The target was a glycosyl transferase from Gallibacterium. The site was a mostly helical surface, with a hydrophobic patch bordered by charged side chains and a histidine-bearing loop.

Target sequence: MVSDVARLHAIYYEGGIYLDTDMELIKSLEPLLDYQAFGYIEAKRLLAISLFGAQPLHAWIGKVLSWYKTTPFRDCYGTIANTRIISRMTELHYHLHLAKVAEDGNNILQLNDNMCFLPRDYFWPKRDEQGQYIIGENTISIHHSTGLW

Starting minibinder, 70 residues long: MTEELVEADDDSEGSVSDAARRGLVLVEMRPVRRDGRRYARFIFRDERGDELIVDLDIDTDRVRVVRRRA

The predicted pose of the binder on its target:
Amino acid sequence: MVSDVARLHAIYYEGGIYLDTDMELIKSLEPLLDYQAFGYIEAKRLLAISLFGAQPLHAWIGKVLSWYKTTPFRDCYGTIANTRIISRMTELHYHLHLAKVAEDGNNILQLNDNMCFLPRDYFWPKRDEQGQYIIGENTISIHHSTGLW
Amino acid sequence: MTEELVEADDDSEGSVSDAARRGLVLVEMRPVRRDGRRYARFIFRDERGDELIVDLDIDTDRVRVVRRRA
């Protein structure tokens, strides 16, 4: 199983786009290639790392990787805790508040160093009351929550 | 020298804004455990040696200023 360190290391040094195995693309990612790096906002003042991309050596990827490399394995904080740490680091690094960005919902957040954070509905559309994905005009991928391994 | 500790209580957004206005740059992140609780420590510095240390409580998702050295 590929660890968070391994995925971050590969993107930092080689560049490229990472997707979790339960992410399905339904549109091309080509429009995002104009950014030096991109990711998306999951919810509740949280960024997701299930899909992201960057050119080699992007500073944001470097800081995220630095956190993972300096954390002792016996003190590993788990996925949810690391997501919080990455999200707060991002707010501190870019001097922003993700909760306010999330309230605006439909706006792409463009930052220094040509970093971009996209709204959740681009990559992880919600389900309606019948369990169907709410696919919008901006939706590029679906994050499947199947309960299967 | 004894380090002064200043806790900015629940004004975490003010602390972030203050760091931006002062030109402090995040230079280090590391895990910290204190009283059985987990924190992520963010260390900010500028070229003048000013330092701000901010701890994120992992379980509550709250940030607090732990140390400021001016």

Nothing was tested at the bench, and all structures and effects on binding were computed.

The starting binder laid its sheet across the patch, with A40 against target W67 and I85, and F42 against target I85, M89 and L92. Its first helix ran past target L92, H95 and H97. Binder E13 and D61 formed salt bridges with target R45 and R88, respectively. Each candidate was made from the running best and compared with it.

## Candidate 1: A40S

A40S gave a far poorer predicted binder than the starting design. The alanine, in the binder's third strand, had rested against target W67 and I85, and with serine the complex could not be modelled with confidence. A hydroxyl was probably costly to bury between those nonpolar side chains.

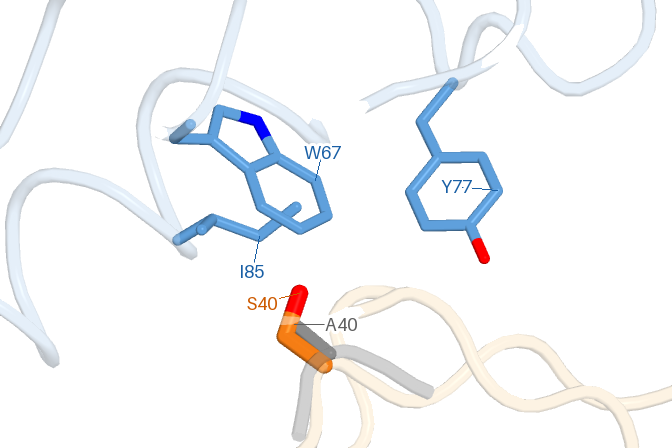
A40S overlaid on the earlier pose, with the old side chain gray, the new one orange, and target W67, Y77 and I85 blue. Only one of the repeated predictions is pictured each time, with dashes for its possible hydrogen bonds; only those that persist from model to model count as bonds in the text.

## Candidate 2: F42M

With F42M, the design was a much poorer predicted binder. On the same strand, phenylalanine had covered target I85, M89 and L92, whereas the methionine variant had no reliable placement. Methionine is hydrophobic but flexible, and presumably could not replace a broad, rigid ring.

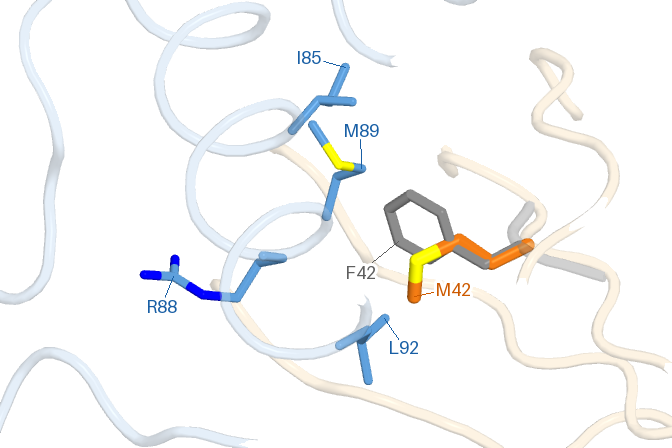
F42M overlaid on the earlier pose, beside target I85, R88, M89 and L92.

## Candidate 3: D10M/L24E

The loop substitutions D10M/L24E made a far better predicted binder, and both were carried forward. Binder D10 had lacked a lasting partner, but M10 lay against target R88 and hydrogen-bonded through its backbone to target R45. Binder L24 had only grazed target H95, and E24 made no consistent contact.

In the binder's helix, S17 gained a backbone hydrogen bond to target H95 and packing against H95 and L96, while binder A20 lost its packing on H95. The methionine's contacts offered a plausible explanation, but neither substitution was tried alone.

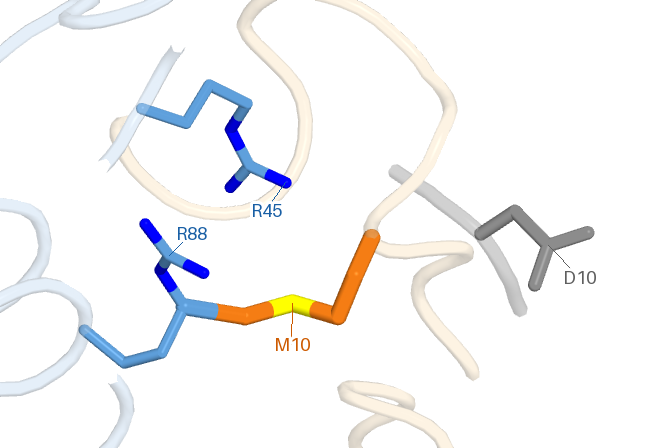
D10M near target R45 and R88, with the old binder laid onto the new pose.

## Candidate 4: D18T/F42E

D18T/F42E produced a far poorer predicted binder. Binder helix position 18 had no persistent contact with either side chain. At position 42, glutamate gave up the ring's contacts with target I85, M89 and L92, instead forming a salt bridge with target R45 and leaning on R88 in a different pose. A charge facing the hydrophobic patch was the likelier problem, though the threonine may have contributed.

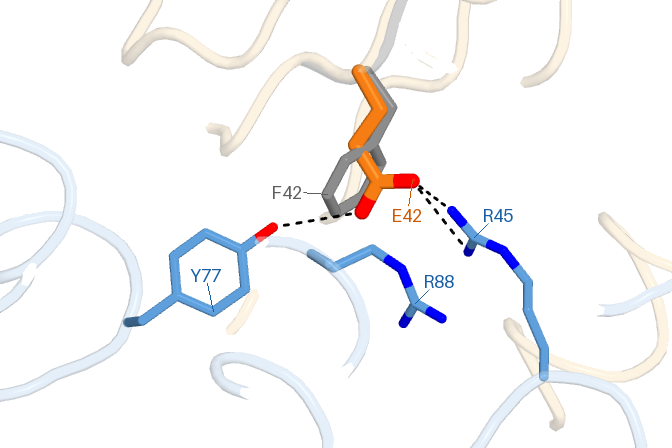
F42E with target R45, Y77 and R88, the old binder superimposed on the new pose.

## Candidate 5: I58V

I58V was a better predicted binder and became the running best. In this binder loop, valine kept isoleucine's packing against target Y77, A81 and I85 and its backbone hydrogen bond to R84. Binder R38 regained a hydrogen bond to the backbone of target Y77, seen in the starting design. The smaller branched side chain may have let this edge settle more comfortably.

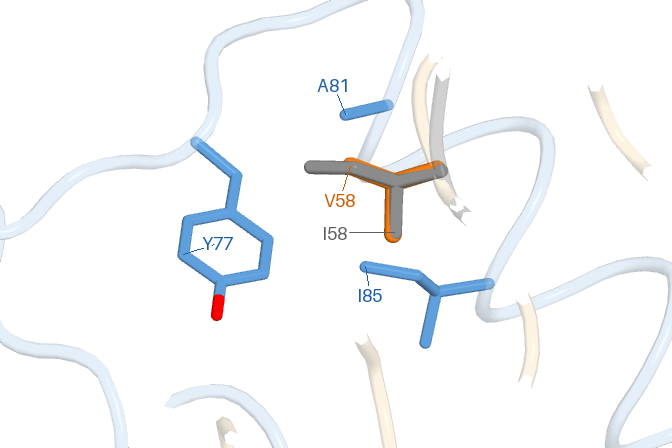
I58V among target Y77, A81 and I85.

## Candidate 6: F42V

A far poorer predicted binder resulted from F42V. Where phenylalanine had spanned target I85, M89 and L92, valine left the binding arrangement uncertain. Valine suits a strand well, but it was probably too short to fill the space between the sheet and the target.

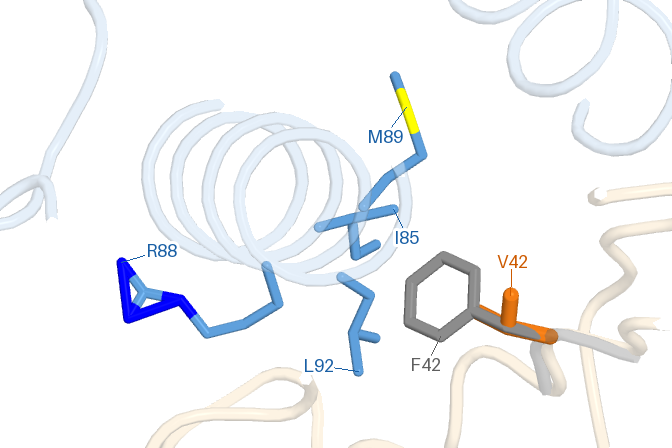
F42V placed on the earlier pose, facing target I85, R88, M89 and L92.

## Candidate 7: R38Y/A40W

Together, R38Y/A40W yielded a much poorer predicted binder. In the third strand, R38 had lain against target Y77 and bonded to its backbone, while A40 had fitted against target W67 and I85. The variant could not be positioned reliably. Tryptophan may have overcrowded an alanine-sized space, although that could not be separated from the loss of the arginine.

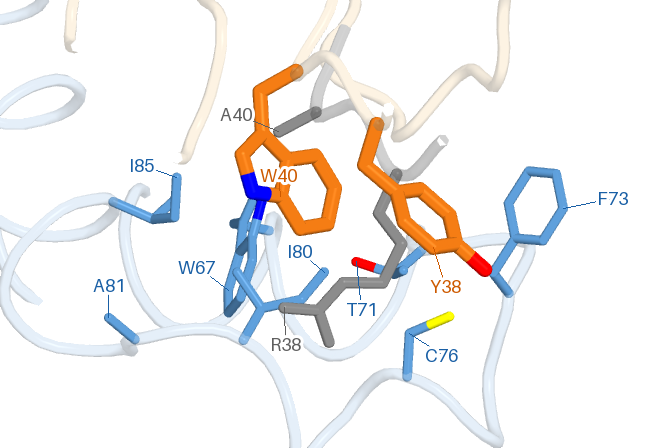
R38Y/A40W with nearby target residues, including W67, C76, A81 and I85.

## Candidate 8: F42I/D61V

The F42I/D61V candidate was a far poorer predicted binder. It removed the ring lying on target I85, M89 and L92, along with the fifth-strand aspartate that touched target R84 and paired with R88. No trustworthy pose emerged. Either the smaller hydrophobic surface or the missing charge could have been responsible.

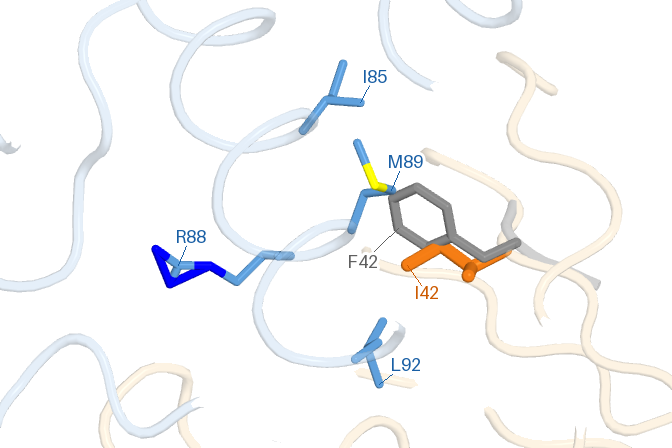
F42I superimposed on the earlier pose, with target I85, R88, M89 and L92.

## Candidate 9: V63Q

V63Q made the design a far poorer predicted binder. The fifth-strand valine had no regular contact with the target, and glutamine merely brushed target R45 and R88. Elsewhere, binder S17 lost its packing against target H95 and L96 and a hydrogen bond to H97. The local contacts did not explain so large an effect; perhaps valine supported the binder's own fold.

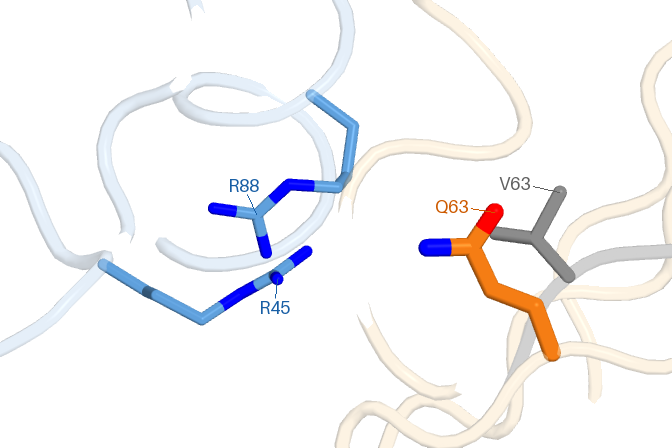
V63Q alongside target R45 and R88.

## Candidate 10: F42L

F42L proved a much poorer predicted binder. Without the phenylalanine over target I85, M89 and L92, the binder's placement was again unresolved. Methionine, valine and leucine had now each fared badly as single substitutions, suggesting that this patch needed the size and flat shape of the ring as well as its hydrophobicity.

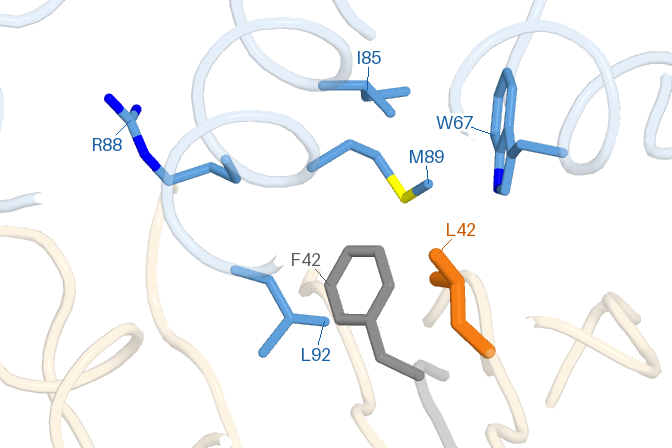
F42L amid target W67, I85, R88, M89 and L92.

## Candidate 11: F44L

F44L gave a better predicted binder and was kept. Further along the third strand, leucine touched target L92 just as phenylalanine had. The differences lay in the binder's helix: S15 gained hydrogen bonds to target E91 and the backbone of L96, plus packing against H97, while binder S17 let go of target L96 and H97. An aliphatic side chain seemed sufficient here, and its smaller bulk may have allowed the helix to reseat.

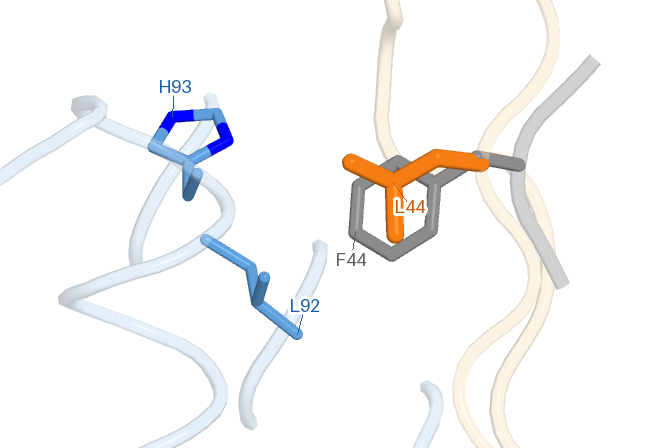
F44L next to target L92 and H93.

## Candidate 12: A20G

After A20G, the design was a far poorer predicted binder. This helix alanine had only skimmed target H95. Glycine made a backbone hydrogen bond to that histidine, but the pose shifted and binder S15 lost its contacts with target E91, L96 and H97. Glycine tends to loosen helices, which may have outweighed the new bond.

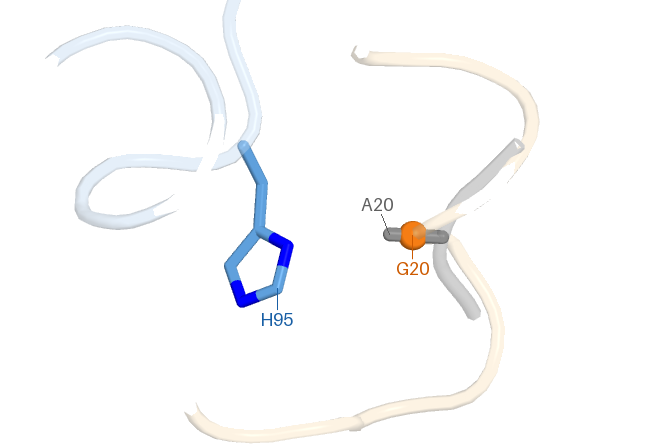
A20G beside target H95.

## Candidate 13: S15A

S15A produced a better predicted binder, which took over as the running best. Alanine surrendered serine's hydrogen bonds to target E91 and L96 and its packing against H97, and only just reached target L92. Binder V16 also lost packing on target R88 and L92, as did binder S17 on target H95.

In exchange, target R45 gained a hydrogen bond from binder S12, and packing and a salt bridge from binder E13. Alanine's preference for helices and this new hold on the arginine may together have repaid the losses.

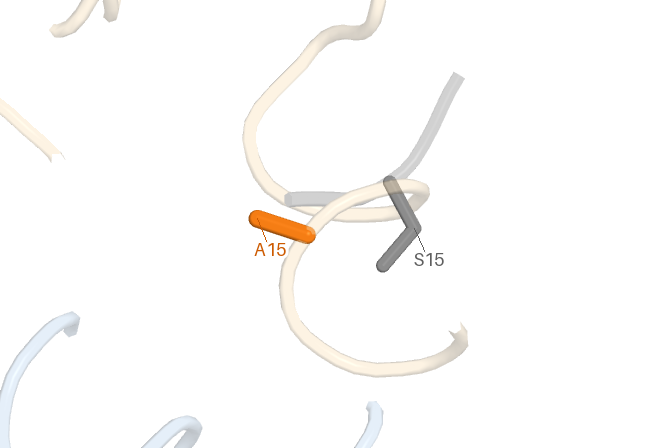
S15A with the old binder laid onto the new pose and no target residue near enough to draw.

## Candidate 14: A40L

A40L was a far poorer predicted binder. Leucine still met target W67 and I85, and binder V16 picked up target L92. However, binder E13 lost its salt bridge to target R45, V16 left target L96, and binder L26 left target K63. The extra bulk probably disturbed the seating of the sheet. Taken with the serine result, this suggested that position 40 needed to be both small and nonpolar.

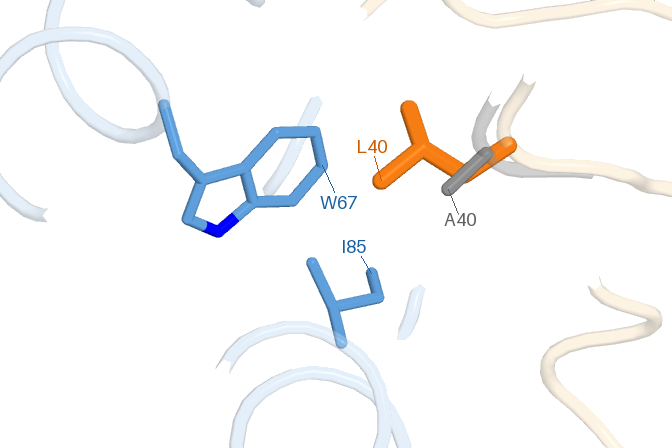
A40L against target W67 and I85.

## Candidate 15: Y39W

Y39W gave a comparable predicted binder and was not adopted. Both residues hydrogen-bonded to target Y77 through the backbone of the binder's third strand. That interaction did not involve the binder's side chain, which may be why exchanging aromatic rings mattered little.

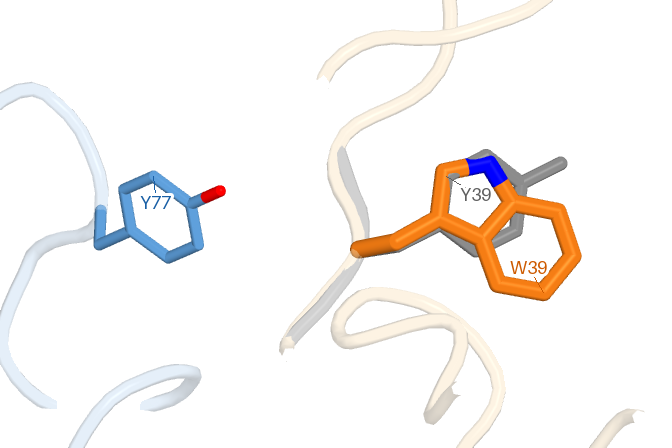
Y39W near target Y77.

## Candidate 16: L44F

The reversal L44F made a poorer predicted binder, so leucine stayed. Either side chain reached target L92, but the binder's helix contacts changed. E13 traded its salt bridge with target R45 for packing on A99, V16 moved from target H95 and L96 to L92, and S17 gained a backbone hydrogen bond to target H95. This supported the idea that bulk at position 44 influenced how the helix sat.

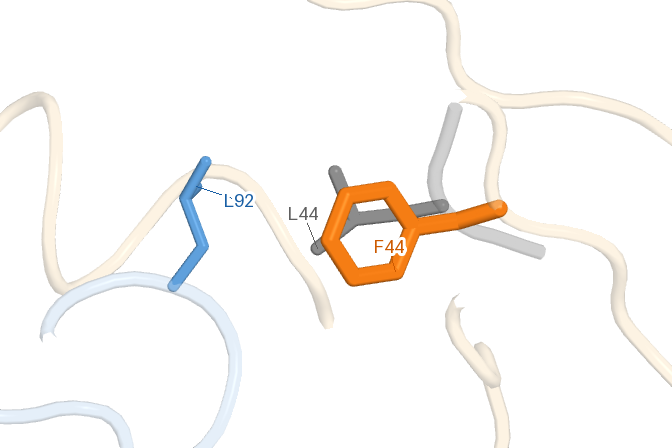
L44F beside target L92.

## Candidate 17: E13A/R38K

Combining E13A/R38K led to a poorer predicted binder. Lysine preserved arginine's hydrogen bond to the backbone of target C76 and its packing against Y77. In the helix, alanine still touched target R45 and removed a like-charge approach to target E91, but it forfeited the R45 salt bridge and the hydrogen bond to target H97.

Binder D11 and D61 paired with R45 instead, and binder V16 slid from target H95, L96 and H97 to L92. The contacts pointed toward the missing glutamate as the cause, though no candidate isolated it.

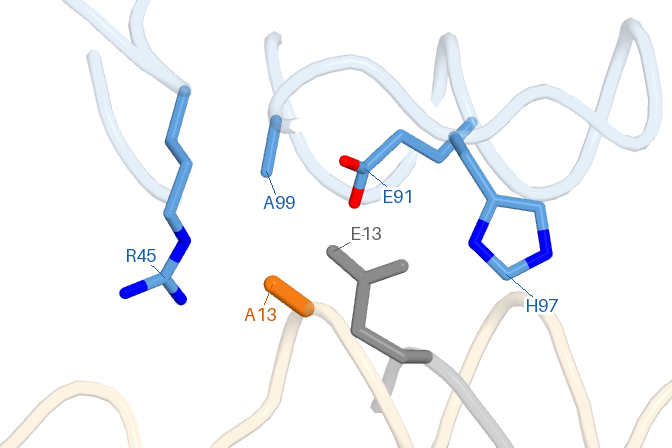
E13A with target R45, E91, H97 and A99.

## Candidate 18: L26W

L26W turned out to be a much poorer predicted binder. On the second strand, tryptophan retained leucine's contacts with target K63 and H93 and extended to M89. Meanwhile, binder D61 replaced E13 as the salt-bridge partner of target R45, and binder V16 shifted from target H95 and L96 to L92. The large ring may have gained local packing at the expense of the helix.

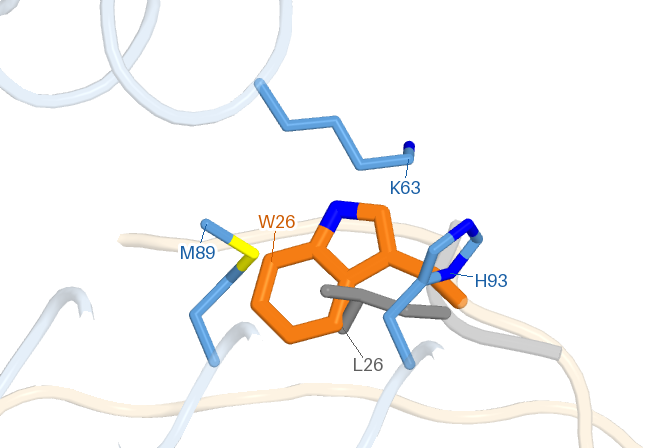
L26W among target K63, M89 and H93.

## Candidate 19: V32I

With V32I, the design was about as good a predicted binder as before, and the running best stood. Valine and isoleucine at this second-strand position each made only glancing contact with target Y77, so the added carbon apparently had little to engage.

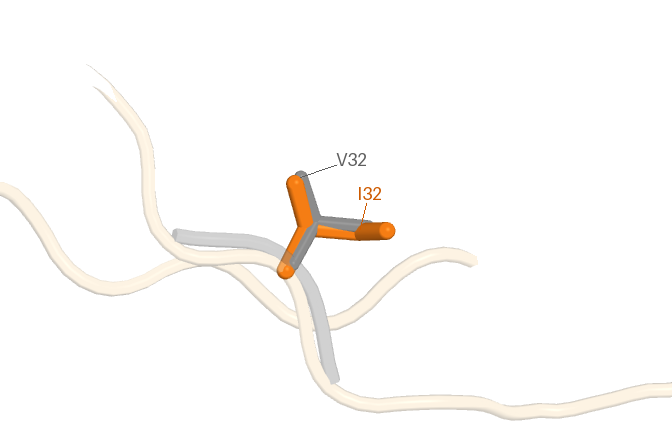
V32I, with no target residue close enough to be shown.

## The overall best design

The best design carried D10M/S15A/L24E/F44L/I58V. It was a far better predicted binder than the start, with a confidently modelled interface.

Final sequence: MTEELVEADMDSEGAVSDAARRGEVLVEMRPVRRDGRRYARFILRDERGDELIVDLDVDTDRVRVVRRRA

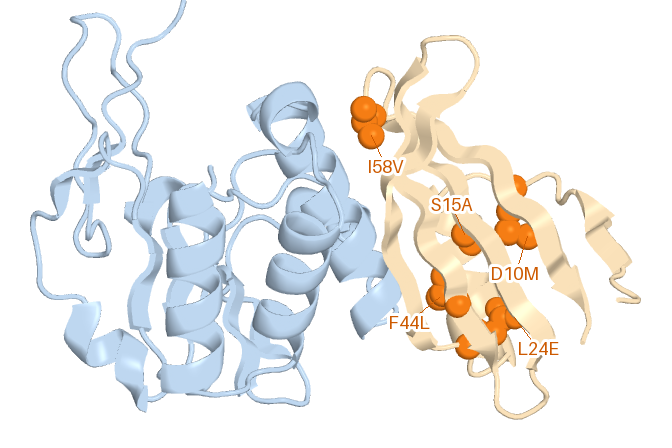
The whole final complex, with the target pale blue, the binder pale orange and side chains that differ from the start as orange spheres.

## What the predictions favored

The predictions favored a closely fitted hydrophobic sheet, with binder F42 spread over target I85, R88, M89 and L92, and the small A40 against target W67 and I85. Binder M29, P31 and L56 extended that surface. Around it, moderate size was preferred: leucine over tryptophan at position 26, leucine over phenylalanine at 44, and valine over isoleucine at 58.

At the rim, the favored design met target R45 and R88 with the acidic binder residues E13 and D61. Binder R38 and the backbone of Y39 held the target's C76 and Y77 edge, while the backbones of binder V58 and D59 bonded to target R84. The binder's helix did best with alanine at 15 and 20, and with V16 lying along the target's H95 to H97 loop. Binder M10 and E24 were supported only as a pair.

For predicted binding, the changes to avoid were replacing the ring at 42, adding polarity or bulk at 40, putting glycine at helix position 20, and putting glutamine at 63, even though valine there had no steady hold on the target. Extra local contact was no guarantee of a better predicted binder, particularly when E13 lost its pairing with target R45 in return.